User: The target is an (S)-ureidoglycine aminohydrolase cupin domain-containing protein from Pseudomonadota, possibly one domain of it.

Target sequence: MTDASVSDISGIVDFAVATPELTHSKPAPDRLLAGTPEQKTRNFFSDSTGQFFAGTWESTPGKWRVRYAESEFCHILRGQVHIEDERGNGRTFQTGDSFVVPAGFIGTWHVKVPTLKLYAIFEAASK

Starting antibody Fv, numbered sequentially along each chain: VH: QVQLVQSGAEVKKPGASVKVSCKASGYTFILYDMHWVRQAPGQGLEWMGYIDPFLGTAKYNEKFKGKATMTSDTSASTAYMELSSLRSDDTAVYYCARIIVMLQSFVYWGQGTTVTVSS VL: DIVMTQSPSTLSASVGDRVTITCKASQSISRKLAWYQQKPGKAPKLLISDATRLQSGVPSRFSGSGSGTEFTLTISSLQPDDFATYFCQQKFSYPWTFGQGTKLEIK

Here is the predicted structure of the unmutated complex.
């Protein structure tokens, strides 16, 4: 096999066996509202256009402002998060829940307990 | 498509100020920070900072704190950078630029605004 | 501040050559490095993100490698359109910083 191709089985990224780089981060200070969240990301897949990403993310408890230019599918593997819009209306999601944060959403994430999620992210290109 | 269109070239005397504009189109303005990068004649690129148009707050490279003021007008989809107390070493091309969030890399750039400070 | 040092400052080459430009960071930046191409009178153009990811629309003769403190941009077979100045940029921590540039000139 001379090339890996997205058209055959070798192009499929299996999260159970792949070893992506572990990235550490924390919310920007001007967006941080509570706690000292420490975040870890394993990005397993990025498409060739730089628009689609999939991986795992985890965070220790904290609350911070978010502004979504991208749409994000989330599946909570374990933990609990509360998400509020600008008006203060919110929803709590926990272990086993799936949801999408659509592009254009502005509000807050509040990680209540240590949380691990699967994600898929899409950021639209120029129109 | 995304476009960033900057105001025209400026010639200023030392001590004056200048305000450069960057009008954005092709995307939802408040969802992205607008960065500013300068390039002095014959020199490399320097990141100056950004404005978050949703929060109205800016982050500055410490080198430009007190020199640059970054603001925006969301109703006009326009970012501004004002340089105060101009000196000859402020002579440069000033770019606005926007990243792609997941890449954190500058994909979209304005055409640049040349600011010349001469006595 | 993380200092990014590029070498060489100027590189003369002919069409068809393989060229290599090196960027060294003053501390580990993981793979948080981008490469840009800039032609006179124009804004920079993104070539590579995260050290190795080729930006959409960039020819496959461009490639990037490295992690930690040393990074390389390679052009496998130089074309006339590739004569330009190249910059690396770290995105590991603020302030984001650029290398001083490498001017690639026709021999």
């Amino acid at each position: 096999m001379t090339d890996a191709s997205v058209s055959d089985i070798s192009g499929i990224v299996d999260f159970a066996v792949a070893t992506p780089e572990l990235t550490h981060s924390k919310p920007a200070p001007d967006r941080l509202l509570a706690g000292t969240p420490e975040q870890k990301t394993r990005n397993f897949f990025s498409d060739s256009t730089g628009q689609f990403f999939a991986g795992t993310w985890e965070s220790t408890p904290g609350k911070w402002r978010v502004r979504y230019a991208e749409s994000e599918f989330c599946h909570i593997l374990r933990g609990q998060v509360h998400i509020e819009d600008e008006r203060g209306n919110g929803r709590t999601f926990q272990t086993g829940d799936s949801f999408v944060v659509p592009a254009g959403f502005i509000g807050t994430w509040h990680v209540k307990v240590p949380t691990l999620k699967l994600y898929a992210i899409f950021e639209a290109a120029s129109k | 498509q995304v476009q960033l269109v900057q105001s025209g070239a400026e010639v200023k005397k030392p001590g004056a100020s200048v305000k450069v504009s960057c009008k954005a189109s092709g995307y939802t303005f408040i969802l992205y920070d607008m960065h500013w990068v300068r390039q002095a004649p014959g020199q490399g690129l320097e990141w100056m900072g950004y404005i978050d148009p949703f929060l109205g707050t800016a982050k500055y490279n410490e080198k430009f704190k007190g020199k640059a003021t970054m603001t925006s007008d969301t109703s006009a989809s326009t970012a501004y950078m004002e340089l105060s107390s101009l000196r000859s070493d402020d002579t440069a091309v000033y770019y606005c630029a926007r990243i792609i969030v997941m890449l954190q890399s500058f994909v979209y750039w304005g055409q640049g605004t040349t600011v010349t400070v001469s006595s | 501040d993380i200092v990014m040092t590029q070498s060489p400052s100027t590189l003369s080459a002919s069409v068809g050559d393989r060229v290599t430009i090196t960027c060294k960071a003053s501390q580990s930046i993981s793979r948080k490095l981008a490469w840009y191409q800039q032609k006179p009178g124009k804004a920079p153009k993104l070539l590579i993100s995260d050290a190795t990811r080729l930006q959409s629309g960039v020819p496959s003769r461009f490639s990037g490698s490295g992690s930690g403190t040393e990074f390389t941009l390679t052009i496998s077979s130089l074309q006339p359109d590739d004569f330009a100045t190249y910059f690396c940029q770290q995105k590991f921590s603020y302030p984001w910083t650029f290398g001083q540039g490498t001017k690639l000139e026709i021999k």

Advisor: All structures and binding effects here are computed predictions, not laboratory measurements.

User: Does heavy-chain L31I/V101A help or hurt?

Advisor: It hurts predicted binding, so the start remains the incumbent. Heavy-chain Leu31 rests against target Ala69, Gly104 and Ile106, and its backbone hydrogen-bonds to target Arg67. The heavy-chain Val101 backbone bonds to target Glu123. The candidate cannot be placed reliably on the target, so its contacts are unknown and neither substitution can be singled out.

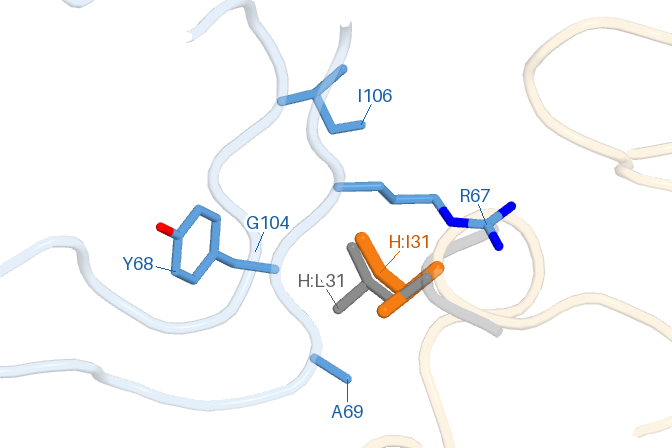
Heavy-chain L31I near target Arg67, Ala69, Gly104 and Ile106, with the old side chain gray, the new one orange and target residues blue. Only one of the repeated predictions is pictured each time, with dashes for its possible hydrogen bonds; the discussion ignores those that don't recur across predictions.

User: If heavy-chain I30G/V101R were built, would it beat the incumbent?

Advisor: Probably not; it is predicted to fall far short. Glycine removes the heavy-chain Ile30 side chain that touches target Ile106, while arginine adds bulk and charge where the binder's backbone meets target Glu123. Either could be costly, but there is no trustworthy model of this complex to tell.

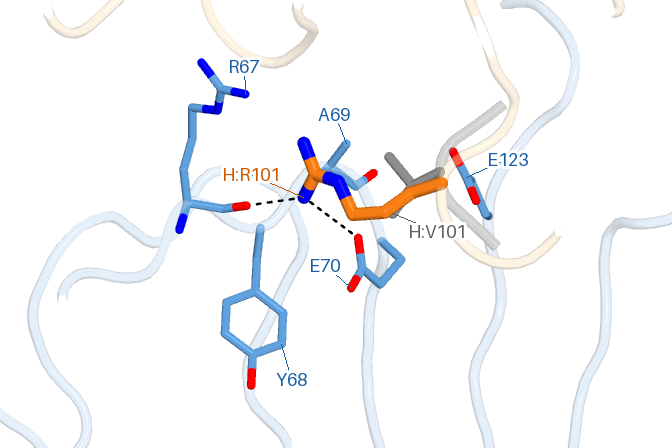
Heavy-chain V101R with target Ala69, Glu70 and Glu123.

User: Tell me plainly whether heavy-chain L55F/M102Q helps or harms binding.

Advisor: Neither, by prediction, and the incumbent stays. Heavy-chain Phe55 keeps leucine's contact with target Arg65 and reaches target Ile106. Heavy-chain Gln102 lies against target Phe53 and Ile121 as methionine does, adding a hydrogen bond to target Glu70. However, heavy-chain Ile30 and Leu31 lose touch with target Ile106, so gains and losses may cancel.

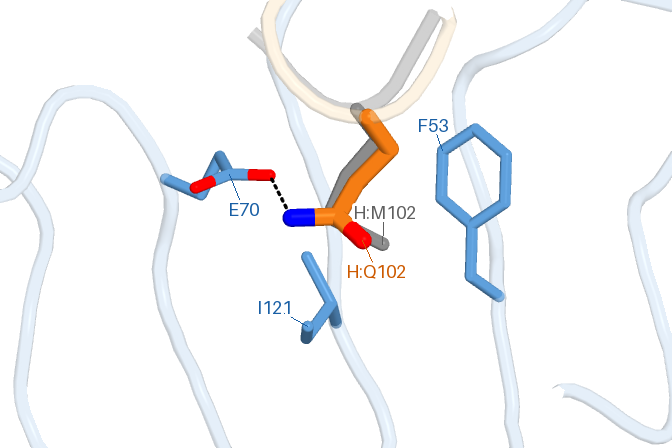
Heavy-chain M102Q with target Phe53, Glu70 and Ile121.

User: Does heavy-chain Y108H help or hurt?

Advisor: It helps predicted binding and becomes the incumbent. This CDR-H3 tyrosine leans on target Ser126, whereas the smaller histidine only grazes it. No new interaction appears, so the contacts do not explain the gain.

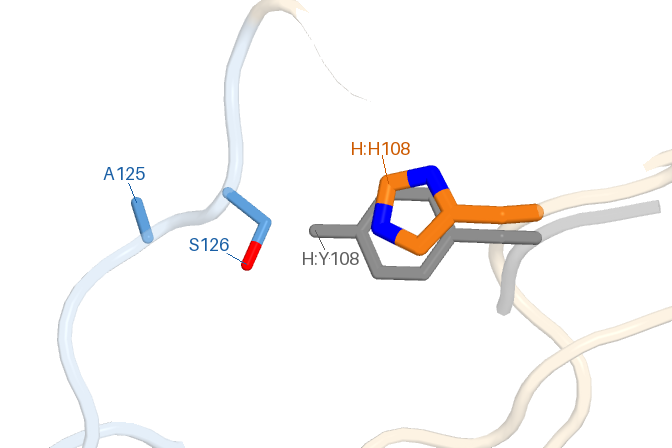
Heavy-chain Y108H beside target Ala125 and Ser126.

User: Assuming heavy-chain F54L/T57K were built, would it outdo the incumbent?

Advisor: Probably not; they are predicted to be even, so it is set aside. In CDR-H2, heavy-chain Phe54 touches target Glu86 and Ile106, while leucine touches target Arg67 and Ile106. Heavy-chain Thr57 hydrogen-bonds to target Asp30, which lysine scarcely contacts despite its complementary charge.

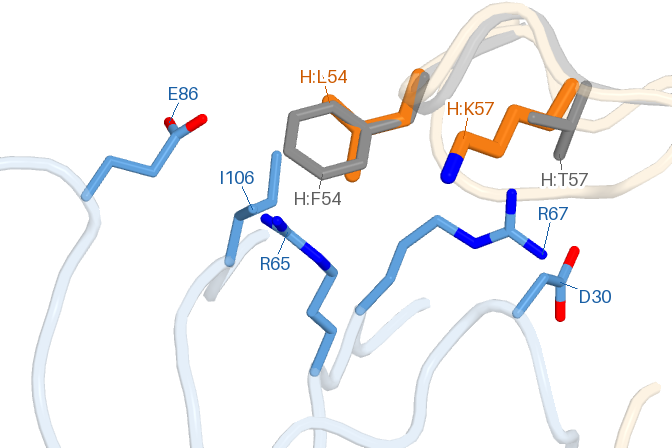
Heavy-chain F54L/T57K with target Asp30, Arg67, Glu86 and Ile106.

User: Plainly, does heavy-chain F54D help or harm?

Advisor: It helps predicted binding greatly and is carried forward. In place of the ring lying against target Glu86 and Ile106, aspartate forms salt bridges with target Arg31 and Arg65 and sits against target Arg67.

There are costs: the like-charged target Glu86 is close, heavy-chain Tyr32 loses its hydrogen bond to target Glu123, and heavy-chain Asp33 loses its bridge to target Arg31. Matching the arginine cluster probably outweighs them. The earlier candidate with leucine here shows no gain, which suggests that charge matters more than removing the ring.

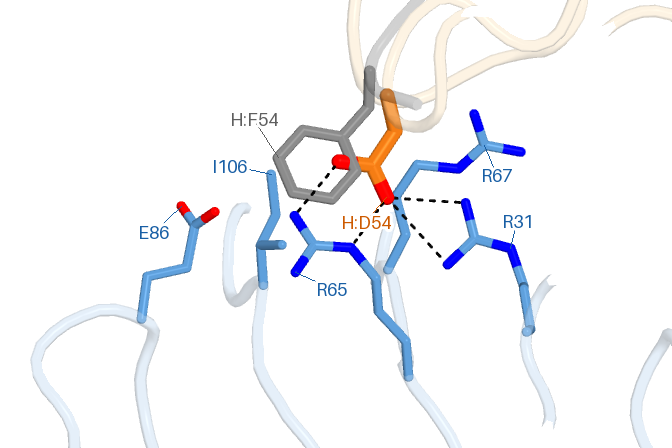
Heavy-chain F54D among target Arg31, Arg65, Arg67 and Glu86.

User: Does light-chain S30L help or hurt?

Advisor: Neither, in the predictions, so the incumbent holds. This CDR-L1 serine hydrogen-bonds to target Glu21. Leucine cannot make that side-chain bond and rests against the glutamate instead, apparently an even trade.

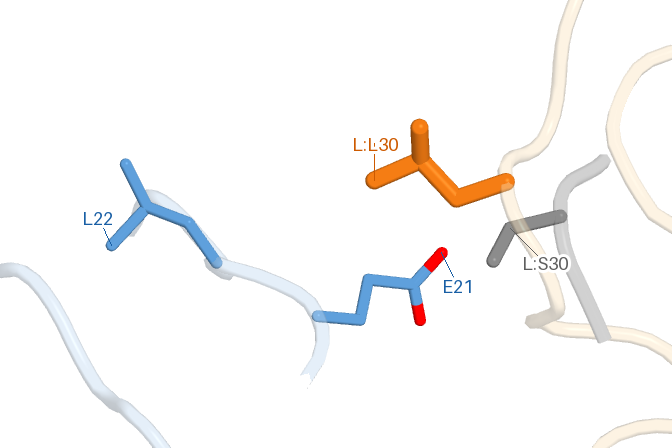
Light-chain S30L beside target Glu21 and Leu22.

User: Would heavy-chain V101L, once built, bind better than the incumbent?

Advisor: Probably not; it is expected to fall short and is dropped. Leucine keeps valine's backbone bond to target Glu123 and adds contact with target Ala69. But neighboring heavy-chain Met102 loses its backbone bond to target Glu123, and light-chain Arg53 loses its hold on target Ser46 and Gly50. The longer side chain may nudge CDR-H3 out of position.

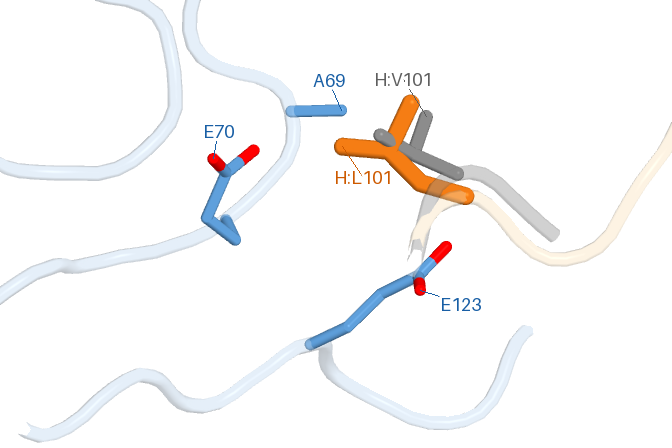
Heavy-chain V101L with target Ala69, Glu70 and Glu123.

User: Tell me whether heavy-chain L31F helps or harms.

Advisor: It harms predicted binding severely, so leucine stays. Phenylalanine retains leucine's CDR-H1 contacts and also presses against target Arg67 and Tyr68. Meanwhile, heavy-chain Ile30 leaves target Ile106, and heavy-chain Met102 loses its backbone bond to target Glu123. The ring may be too bulky for this site: touching more residues need not mean fitting better.

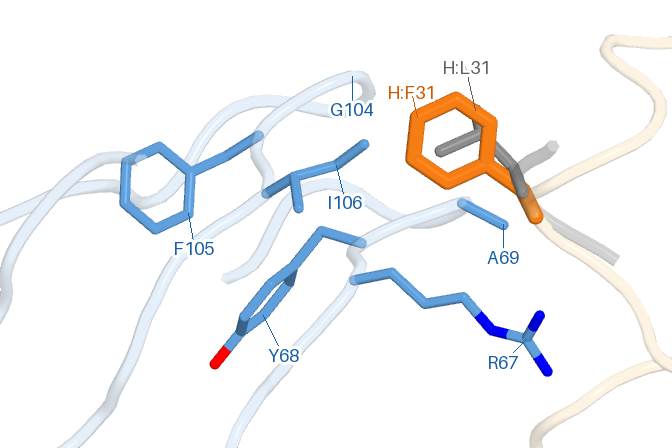
Heavy-chain L31F with target Arg67, Tyr68, Ala69, Gly104 and Ile106.

User: Does heavy-chain P53E help or hurt?

Advisor: Neither, as modelled, and it is not kept. Proline and glutamate both merely brush target Arg67. The added CDR-H2 acid forms no salt bridge, suggesting that a charge needs the right placement to benefit from the nearby arginines.

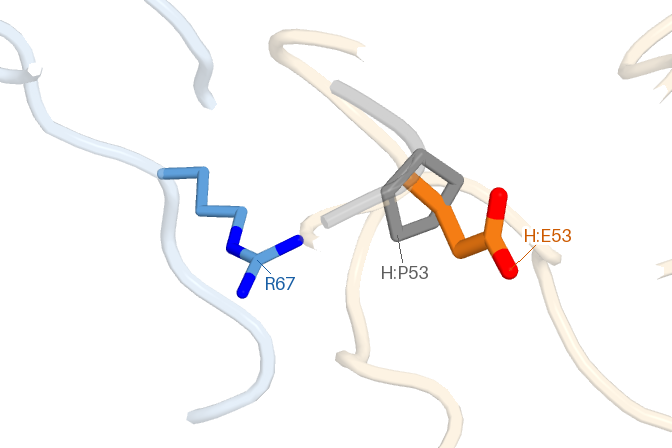
Heavy-chain P53E near target Arg67.

User: If light-chain S30L/R31S were built, would it beat the incumbent?

Advisor: Most likely, yes; predicted binding improves, and it takes over. Light-chain Arg31 has no stable target contact in the outgoing incumbent, whereas serine hydrogen-bonds to target Glu21 through both backbone and side chain. Light-chain Leu30 again trades its bond to that glutamate for packing, and light-chain Lys32 gains a hydrogen bond to target Thr23.

Because S30L alone is neutral, R31S appears to make the difference, possibly in cooperation with it. A small polar residue may let the loop settle closer.

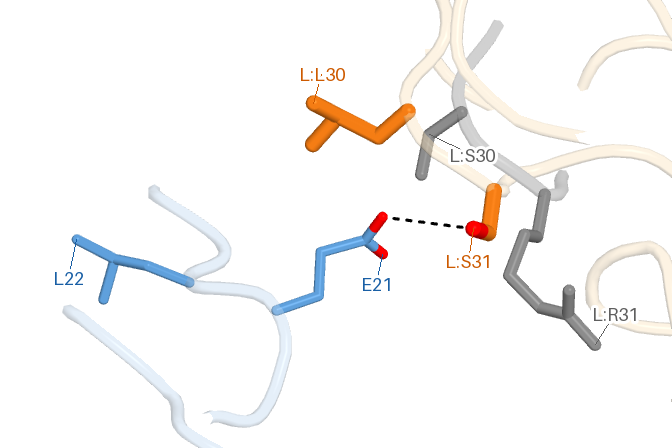
Light-chain S30L/R31S beside target Glu21 and Leu22.

User: Say plainly whether light-chain R53L/Q55L helps or harms.

Advisor: It helps, by prediction, and both substitutions join the incumbent. In CDR-L2, light-chain Arg53 gives up hydrogen bonds to the backbone of target Asp47 and Ser48, while light-chain Gln55 has no lasting contact to lose. The leucines only skim the target from Ser46 to Gly50.

The new contacts arise in CDR-H3: heavy-chain Arg98 forms a salt bridge with target Glu123, heavy-chain Ile100 meets target Gly50, and heavy-chain Met102 reaches target Tyr119. The benefit may therefore be indirect, and neither substitution can claim it alone.

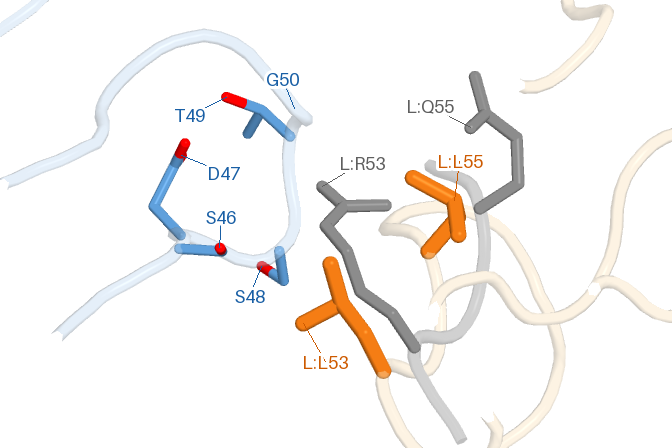
Light-chain R53L/Q55L along target Ser46 through Gly50.

User: Does light-chain K32F help or hurt?

Advisor: It hurts predicted binding badly, and lysine is retained. Lysine both lies against target Thr23 and hydrogen-bonds to it; phenylalanine keeps only the packing. Light-chain Leu30 also parts from target Glu21, and heavy-chain Ile100 from target Gly50. A rigid, nonpolar ring seems poorly suited to this polar edge.

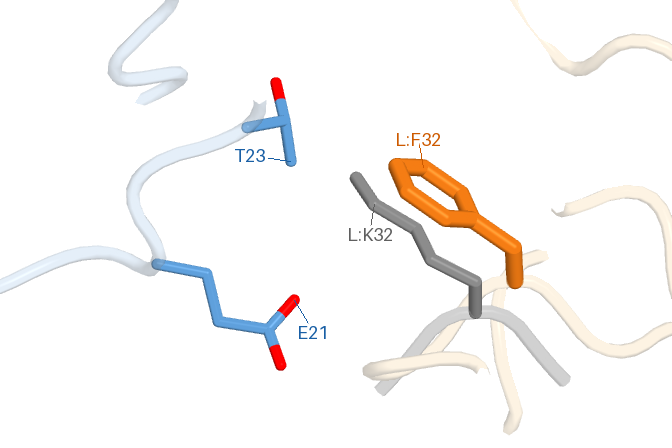
Light-chain K32F with target Glu21 and Thr23.

User: Assuming heavy-chain I30R/L31G were built, would it surpass the incumbent?

Advisor: Probably not; its computed binding is far worse, so it is discarded. Heavy-chain Arg30 keeps isoleucine's backbone bond to target Arg67, adds a salt bridge to target Glu86 and touches target Ile106. Heavy-chain Gly31, however, gives up leucine's backbone bond and nearly all its packing. That loss plausibly dominates, although neither substitution is tested alone.

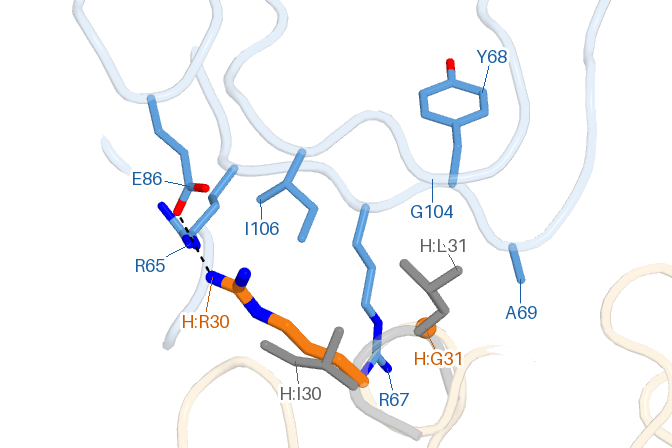
Heavy-chain I30R/L31G with target Arg67, Ala69, Glu86, Gly104 and Ile106.

User: Tell me plainly whether heavy-chain I99H with light-chain L53A helps or harms.

Advisor: It harms predicted binding greatly, and the incumbent stands. Heavy-chain Ile99 grazes target Glu123, while histidine finds no consistent partner. Light-chain Ala53, like leucine, makes only glancing contact around target Ser48. Elsewhere, heavy-chain Tyr32 and Arg98 lose their bonds to target Glu123. One or both substituted residues may support the loops that make those bonds.

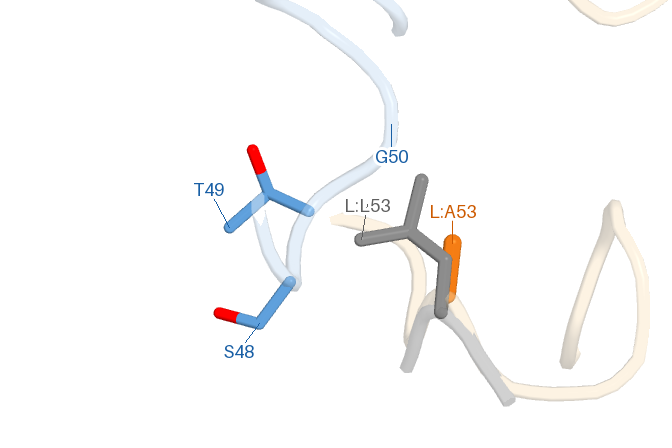
Light-chain L53A near target Ser48, Thr49 and Gly50, with the old binder laid onto the new pose.

User: Which design is best overall?

Advisor: It carries heavy-chain F54D/Y108H and light-chain S30L/R31S/R53L/Q55L. It is predicted to bind far better than the start, with a confidently modelled interface.

Its sequence: VH: QVQLVQSGAEVKKPGASVKVSCKASGYTFILYDMHWVRQAPGQGLEWMGYIDPDLGTAKYNEKFKGKATMTSDTSASTAYMELSSLRSDDTAVYYCARIIVMLQSFVHWGQGTTVTVSS VL: DIVMTQSPSTLSASVGDRVTITCKASQSILSKLAWYQQKPGKAPKLLISDATLLLSGVPSRFSGSGSGTEFTLTISSLQPDDFATYFCQQKFSYPWTFGQGTKLEIK

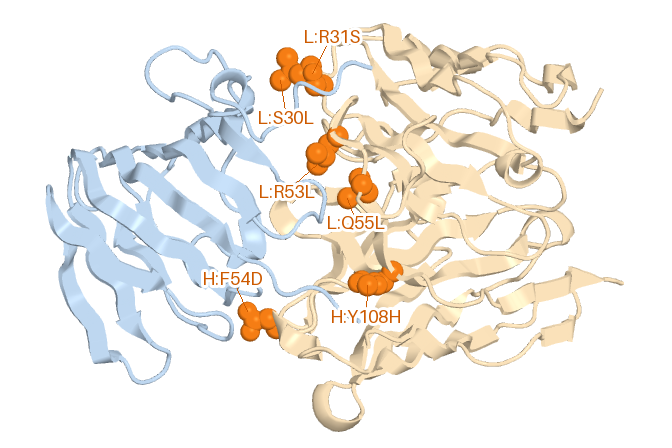
The whole final complex, with the target pale blue, the binder pale orange and side chains that differ from the start as orange spheres.

User: What does this target want from a binder?

Advisor: The predictions favor well-placed acids facing target Arg31, Arg65 and Arg67, supplied by heavy-chain Asp33, Asp52 and Asp54. They favor leucine at heavy-chain position 31, against target Ala69, Gly104 and Ile106, and compact valine at heavy-chain position 101. That valine's backbone joins heavy-chain Tyr32 and Arg98 in holding target Glu123, while hydrophobic heavy-chain Met102 and Leu103 cover target Phe53.

At target Glu21 and Thr23, the preference is for hydrogen-bond donors, namely light-chain Ser31 and Lys32. Heavy-chain His108 and the pair of light-chain Leu53 and Leu55 are also favored, despite little direct contact.

The predictions argue against phenylalanine at heavy-chain position 31 or light-chain position 32, and against extra bulk at heavy-chain position 101. Less certainly, they discourage stripping away the heavy-chain Leu31 side chain or disturbing the residues that support the bonds to target Glu123.